Designing a minibinder for an archaeal thioredoxin-like protein

Our starting design is a helical minibinder of 69 residues. It lays its first and third helices against a mostly helical face of the target, a thioredoxin-like fold domain-containing protein from a Thorarchaeota archaeon.

Target sequence: MDKKVKVTVFLPVGVCGCSQTGFLQRVYMAVQKHSDIVEYDEASADSEAAKKAGVSYRGVLVGSRLLQANPTVQMIEEAILAEAEQMRKR

Starting binder: SEDEEIKKQAEILDKAVDIVREEIKKGKLDLKDEKALKKFIKEILKERFKYPKNVNLKLAIKFVLRMVQ

A model of the two together, with the target as the first chain:
Amino acid sequence: MDKKVKVTVFLPVGVCGCSQTGFLQRVYMAVQKHSDIVEYDEASADSEAAKKAGVSYRGVLVGSRLLQANPTVQMIEEAILAEAEQMRKR
Amino acid sequence: SEDEEIKKQAEILDKAVDIVREEIKKGKLDLKDEKALKKFIKEILKERFKYPKNVNLKLAIKFVLRMVQ
Repeated sequence: MDKKVKVTVFLPVGVCGCSQTGFLQRVYMAVQKHSDIVEYDEASADSEAAKKAGVSYRGVLVGSRLLQANPTVQMIEEAILAEAEQMRKR
Repeated sequence: SEDEEIKKQAEILDKAVDIVREEIKKGKLDLKDEKALKKFIKEILKERFKYPKNVNLKLAIKFVLRMVQ
């Protein structure tokens, strides 16, 4: 079984996704580039997963690496690749 | 380059969002009907914008849907 890097996007409650397009575009670019090794998921910022991860507004959780608020495409991509490398060493 | 192609794809998502939102404003799509939204998004990405077949289209659909909602 091939393991995939879990990427979870946390979005603010009661806010239209249309106001988050810049953030979502940056996540899209990083995830699409590595889509063969990524399992993409979404959760609200008030979810149990958000509480556990320490997210209060907006963030990207890559494995156990939390990128809060306004990560760049490069930061997200580097986190994906770092998690993938760590998974290979297990 | 792959980075330029993905950037172009991300820009297409914005255009797709605008089209979907306009259809909802006209009453031709229902924001609450996720199945119909996904179907419409798939059609416009494939047919109107000629999204490449070797790109993860399912992922693109999810992002447009999230940007609309």

Binder helix 1 runs along the target's Q25, Y28, M29 and K33, while helix 3 covers a largely hydrophobic patch formed by the target's L24, V27, Y28, V31 and Y40. Every structure and binding outcome here is predicted by computer rather than measured. We compare each candidate with the baseline, the best design so far.

What happens with I6D/K7L/V68E? The modelled interaction gets much weaker. In the baseline, I6 and K7 of helix 1 lie against target M29, I6 also reaches target K33, and V68 grazes target C16. The candidate cannot be placed reliably, but trading a hydrophobic contact at position 6 for a charge is a plausible cost.

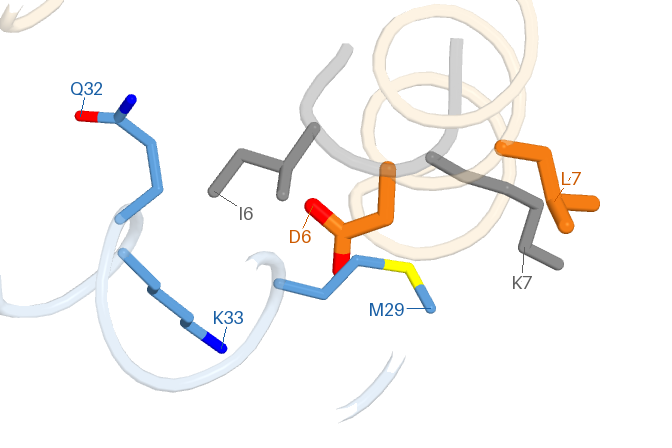
I6D/K7L overlaid on the baseline pose, with old side chains in gray, new ones in orange and target M29, Q32 and K33 in blue. The close-ups each come from a single predicted structure, whose polar contacts are dashed; the description keeps to bonds found in a majority of the models.

How does E2R/R21A/R66N fare? It is predicted to diminish binding. In helix 1, position 2 leaves target K33 and position 21 leaves target C18. In helix 3, N66 hydrogen-bonds to target Y40 and E42, but lacks arginine's salt bridge to E42 and its reach to target L24. The short, neutral amide may be an incomplete substitute.

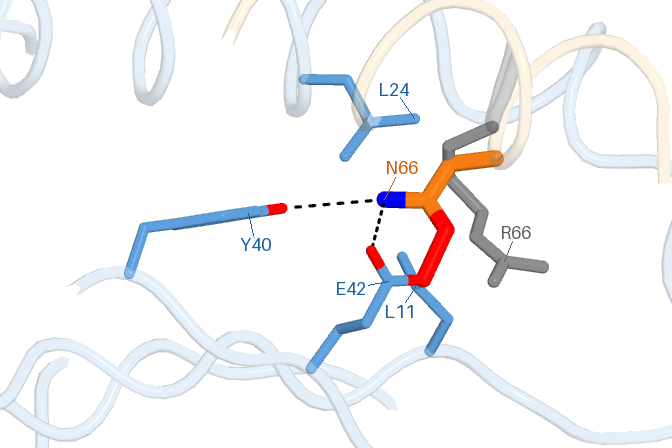
R66N beside target L11, L24, Y40 and E42.

What would you expect from L13W/D14H/F63S? The modelled interaction becomes far weaker, with no dependable pose. Baseline L13 rests on target Y28, D14 hydrogen-bonds to target Q25, and F63 in helix 3 spans target L24, V27, Y28 and Y40. A small, polar serine probably leaves that patch poorly covered.

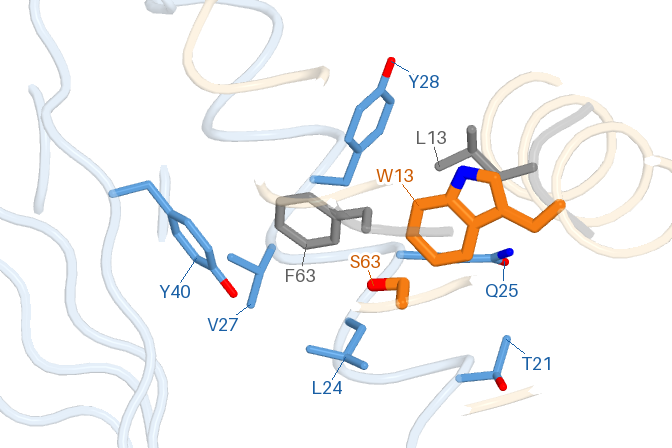
F63S/L13W among target L24, V27, Y28 and Y40.

And Q9M/D14N/F63W? These edits are predicted to diminish binding greatly. Positions 9 and 14 lose their hydrogen bonds to target Y28 and Q25, and the binder's A10 and A60 lose contacts too. W63 keeps target L24 and Y28 but misses V27 and Y40, so the larger ring may fit less well.

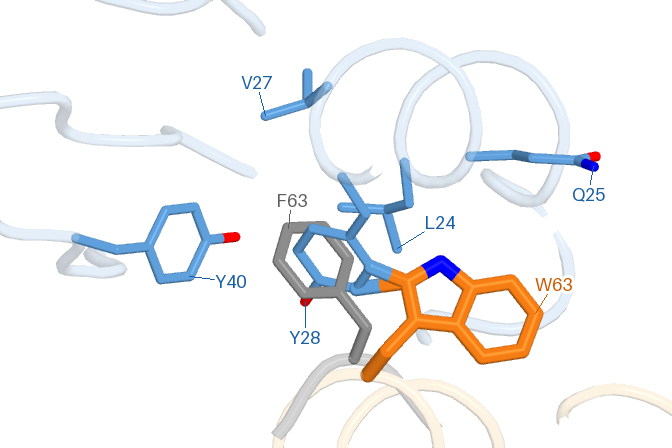
F63W with target L24, V27, Y28 and Y40.

Where does L13F/F63T/M67S take us? To a much weaker modelled interaction, without a trustworthy pose. Baseline M67, late in helix 3, lies across target T21, L24 and Q25, its backbone hydrogen-bonded to that of target C18. Shrinking both M67 and F63 likely removes more hydrophobic surface than a ring at position 13 can replace.

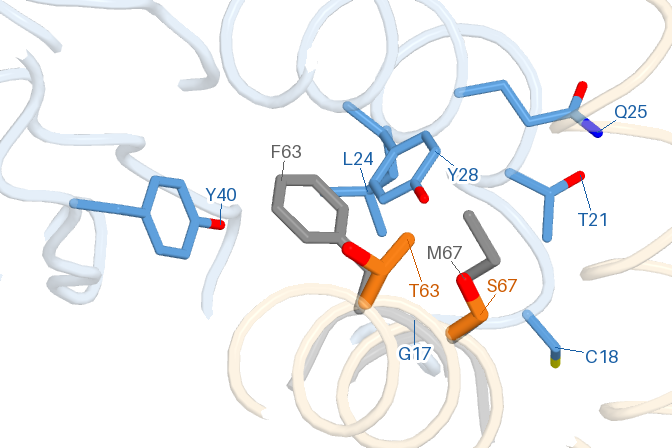
M67S/F63T overlaid on the baseline pose, near target C18, T21, L24 and Y28.

What about E11S/A60K? This pair is predicted to diminish binding sharply, and its placement is uncertain. Baseline E11 only brushes target Q25, whereas A60 in helix 3 sits against target Y28. There may be no room there for a long, charged lysine.

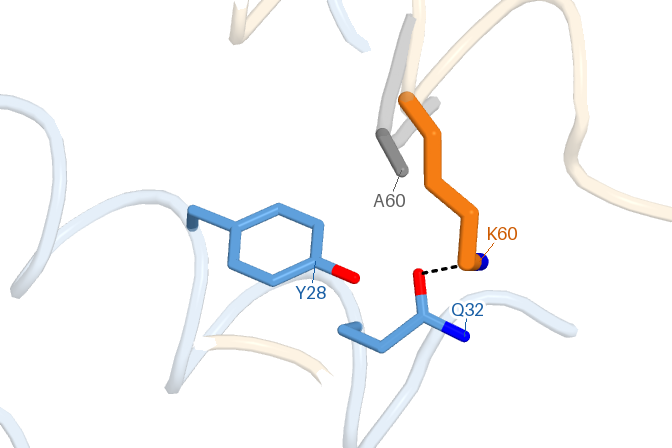
A60K next to target Y28 and Q32.

How does the design respond to D3T/R21D/M67I? The modelled interaction gets far weaker. Position 3 trades its salt bridge with target K33 for a hydrogen bond, and position 21 loses target C18. I67 preserves the backbone bond but gives up target Q25, while the binder's N56 slips off target S35. Several modest losses may be adding up.

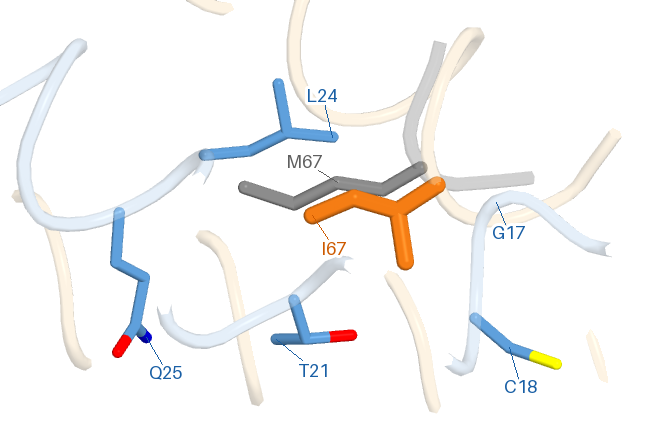
M67I beside target C18, T21, L24 and Q25.

What follows from Y51A/F63A/M67D? It is predicted to diminish binding severely, and no reliable complex emerges. The edits remove the side chain of loop residue Y51, which hydrogen-bonds to target Y28, strip away the F63 ring, and put a charge where M67 meets target L24. Burying a carboxylate there would probably be costly.

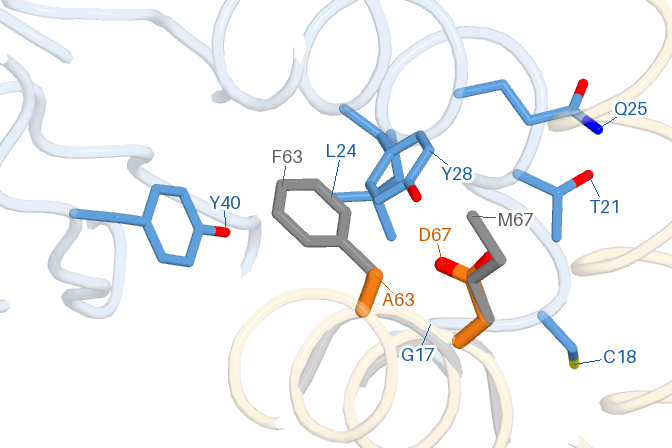
M67D/F63A overlaid on the baseline pose, with target C18, L24, Y28 and Y40.

Which way does Q9K/V55A/L59K go? The modelled interaction grows much weaker, leaving the pose unresolved. Baseline Q9 hydrogen-bonds to target Y28, loop residue V55 skims target Q32, and L59 in helix 3 nestles among target Y28, V31, Q32 and Y40. Lysine's charge seems ill suited to that mostly nonpolar site.

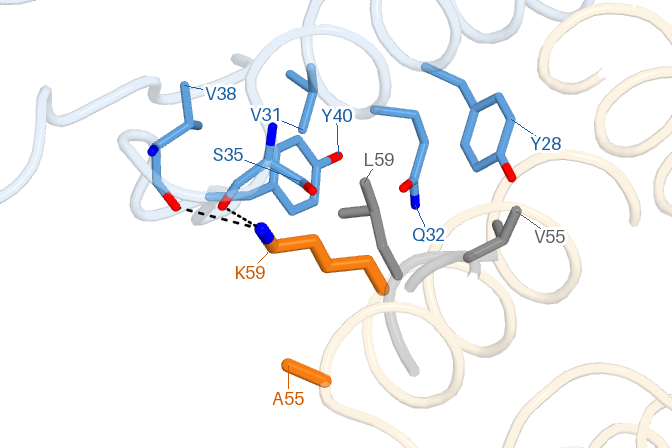
L59K/V55A near target Y28, V31, Q32 and Y40.

What do you make of K7F/D14E/F63E? It is predicted to diminish binding by a wide margin. Baseline K7 and D14 contact target M29 and Q25, and F63 covers the hydrophobic patch. With no credible new pose, we can only suspect the glutamate at 63, whose charge would favor water over those neighbors.

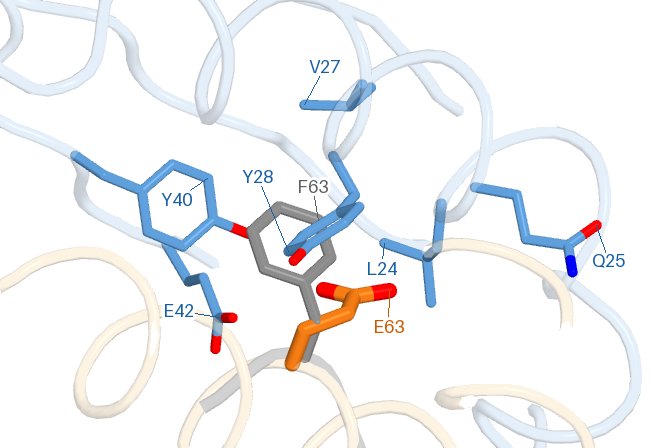
F63E overlaid on the baseline pose, facing target L24, V27, Y28 and Y40.

How about A10N/N56L? The modelled interaction ends up far weaker, with no clear placement. Baseline A10 tucks against target M29 and has a backbone hydrogen bond to target Q25, while loop residue N56 has one to target Q32. Asparagine at 10 could crowd this close approach, and leucine could unsettle the loop.

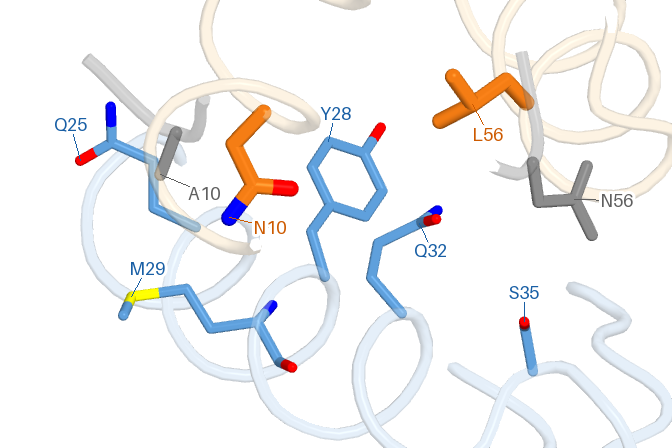
A10N/N56L with target Q25, M29, Q32 and S35.

What comes of E2Y/Y51L? The modelled interaction gets stronger, and this candidate becomes the baseline. Y2 rests against target K33 as glutamate did. L51 gives up the hydrogen bond to target Y28, while the binder's Q9 gains packing against that ring. The contacts do not clearly explain the gain, but the lost bond appears dispensable.

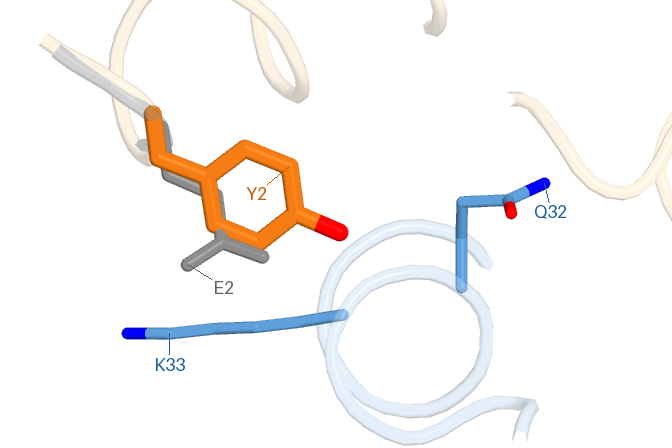
E2Y beside target Q32 and K33.

Suppose we make Y2E/V55A/K62R: what then? The modelled interaction is about unchanged, so the baseline stays. Position 2 still meets target K33, and position 55 remains peripheral. Where K62 in helix 3 hardly reached the target, R62 lies against target Y40, hydrogen-bonds to its backbone and forms a salt bridge with target D41. Extra contacts need not bring a net gain.

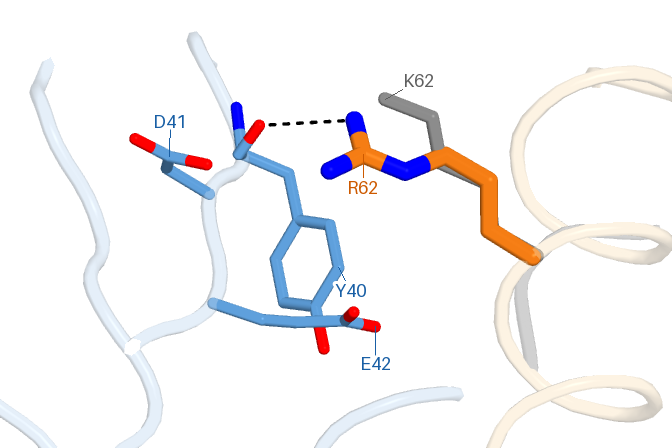
K62R with target Y40, D41 and E42.

What does I6L/Q9I/L13I do? It is predicted to diminish binding heavily. L6 shifts from target M29 toward K33. I9 and I13 both touch target Y28, but isoleucine cannot supply glutamine's hydrogen bond. The binder's K7, N56 and A60 also lose contacts, suggesting that these helix 1 edits alter how the whole binder sits.

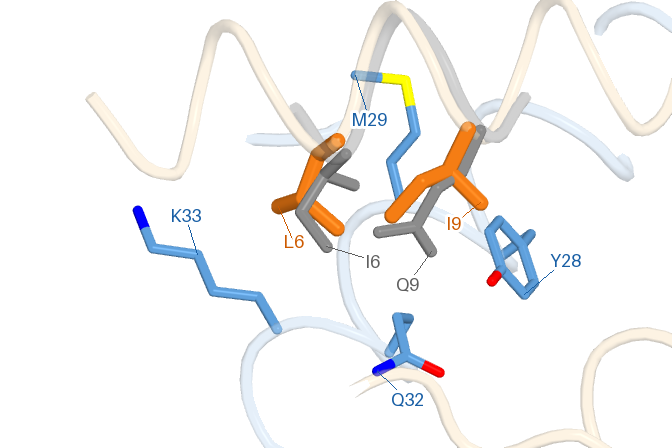
I6L/Q9I along target Y28, M29, Q32 and K33.

How would you call L59F/R66Y/Q69N? The modelled interaction turns much weaker. F59 exchanges target Q32 for V27, and the terminal N69 loses a faint contact. Y66 finds target G17, Q20 and the P12 backbone but forfeits the salt bridge to target E42. Meanwhile the binder's K7 and A10 leave target M29, so the new rings may be tipping helix 1 away.

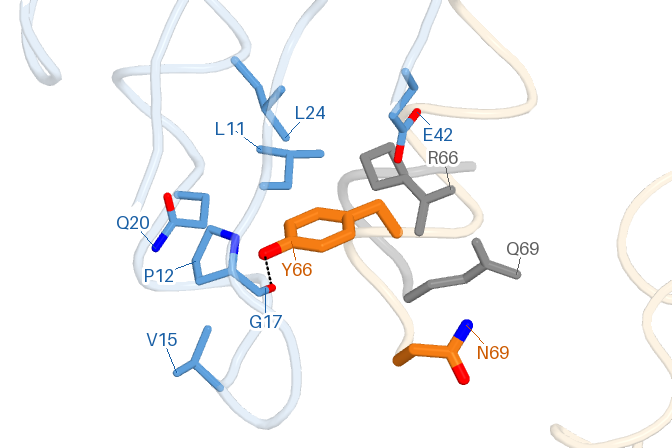
R66Y/Q69N near target L11, P12, G17, Q20 and E42.

What should we expect of I6L/V55A/V64T? It is predicted to boost binding, and all three edits enter the baseline. L6 holds target M29 and Q32 and adds K33. A55 stays marginal, position 64 has no lasting target contact before or after, and the binder's L59 loses target Y28. Leucine's wider coverage may help, but I6L and V55A also occur in losing candidates, so context seems to matter.

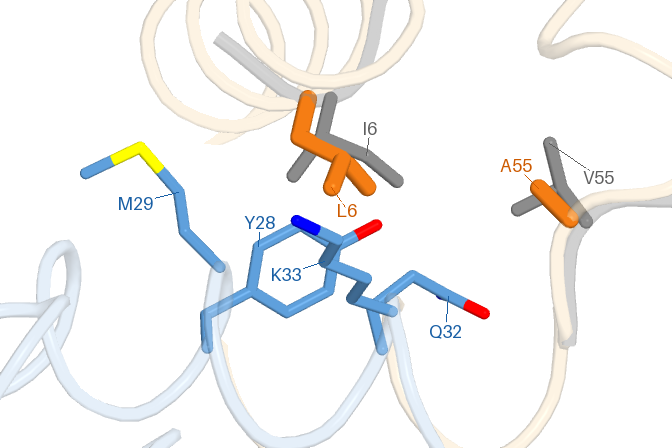
I6L/V55A beside target Y28, M29, Q32 and K33.

And if we try D14T/L59S? The modelled interaction gets far weaker. Position 14 only skirts the target with either residue. L59, however, presses against target V31, S35 and Y40, whereas S59 makes just glancing contact. The lost hydrophobic bulk is the likelier cause.

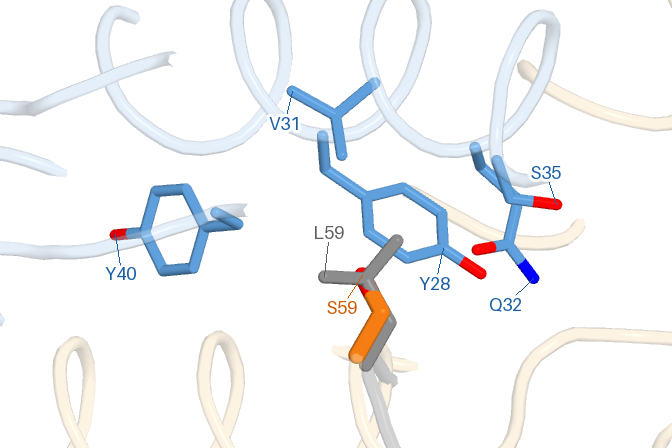
L59S among target Y28, V31, S35 and Y40.

Where does A10L/D14P/A60I land? It is predicted to diminish binding greatly. L10 still meets target Q25 and M29, I60 still meets target Y28, and P14 remains marginal. Some contacts appear elsewhere, but the binder's D3 loses its salt bridge to target K33, and N56 its hydrogen bond to target Q32. Proline may distort helix 1, and the larger side chains may shift the fit.

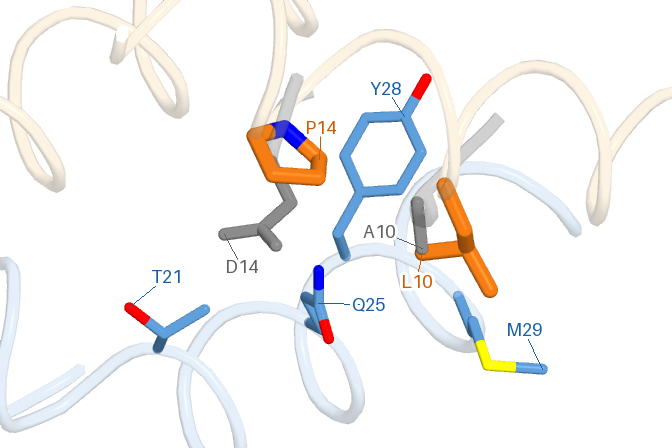
A10L/D14P with target T21, Q25, Y28 and M29.

What is the effect of Y2E/D14A/R21Y? The modelled interaction gets stronger, giving a new baseline. The partners are unchanged: E2 meets target K33, A14 brushes target T21 and Q25, and Y21 rests on target C18. Alanine may steady helix 1, and an aromatic ring may suit cysteine's sulfur, but the contacts do not settle the reason.

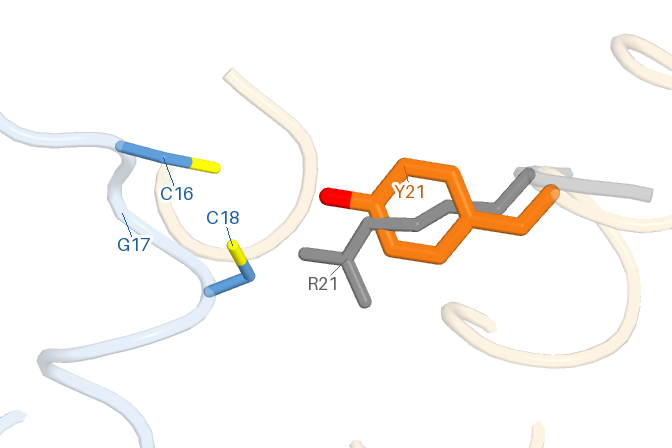
R21Y beside target C16, G17 and C18.

That candidate is the best overall. It differs from the start by I6L/D14A/R21Y/Y51L/V55A/V64T, with position 2 back at glutamate. Its modelled interaction is far stronger than the starting design's, and its interface is predicted with confidence.

Final binder: SEDEELKKQAEILAKAVDIVYEEIKKGKLDLKDEKALKKFIKEILKERFKLPKNANLKLAIKFTLRMVQ

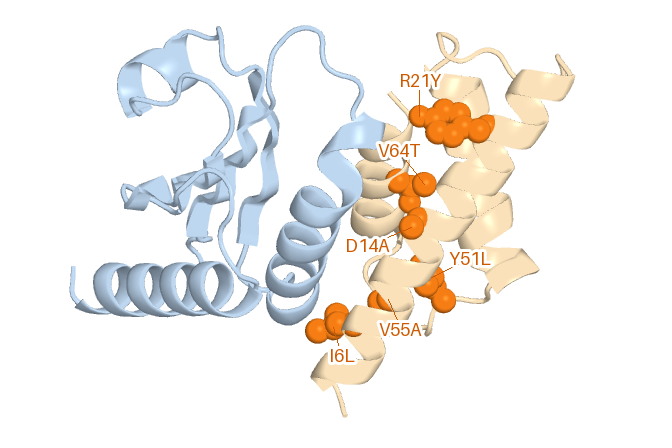
The whole final complex, with the target in pale blue, the binder in pale orange and side chains that differ from the start as orange spheres.

So what does this target want? Since the edits always come in groups, preferences at single positions are inferences. On binder helix 3, the predictions favor well-fitted hydrophobic side chains: L59 by target V31 and Y40, F63 across target L24, V27, Y28 and Y40, and M67 by target L24 and Q25. They also favor a small A60 against target Y28 and a long, positive R66 paired with target E42.

On helix 1, they favor an acidic D3 for target K33, an aliphatic residue at 6 and a small A10 by target M29, and a hydrogen-bonding Q9 with a nonpolar L13 at target Y28. Loop residue N56 retains its backbone bond to target Q32. The predicted gains come mostly from edits around this core, including alanine at 14 and tyrosine at 21. The predictions disfavor candidates that put small or charged residues at binder positions 59, 63 or 67, enlarge the side chains at 10, 59, 60 or 63, or give up the salt bridges at either end of the interface.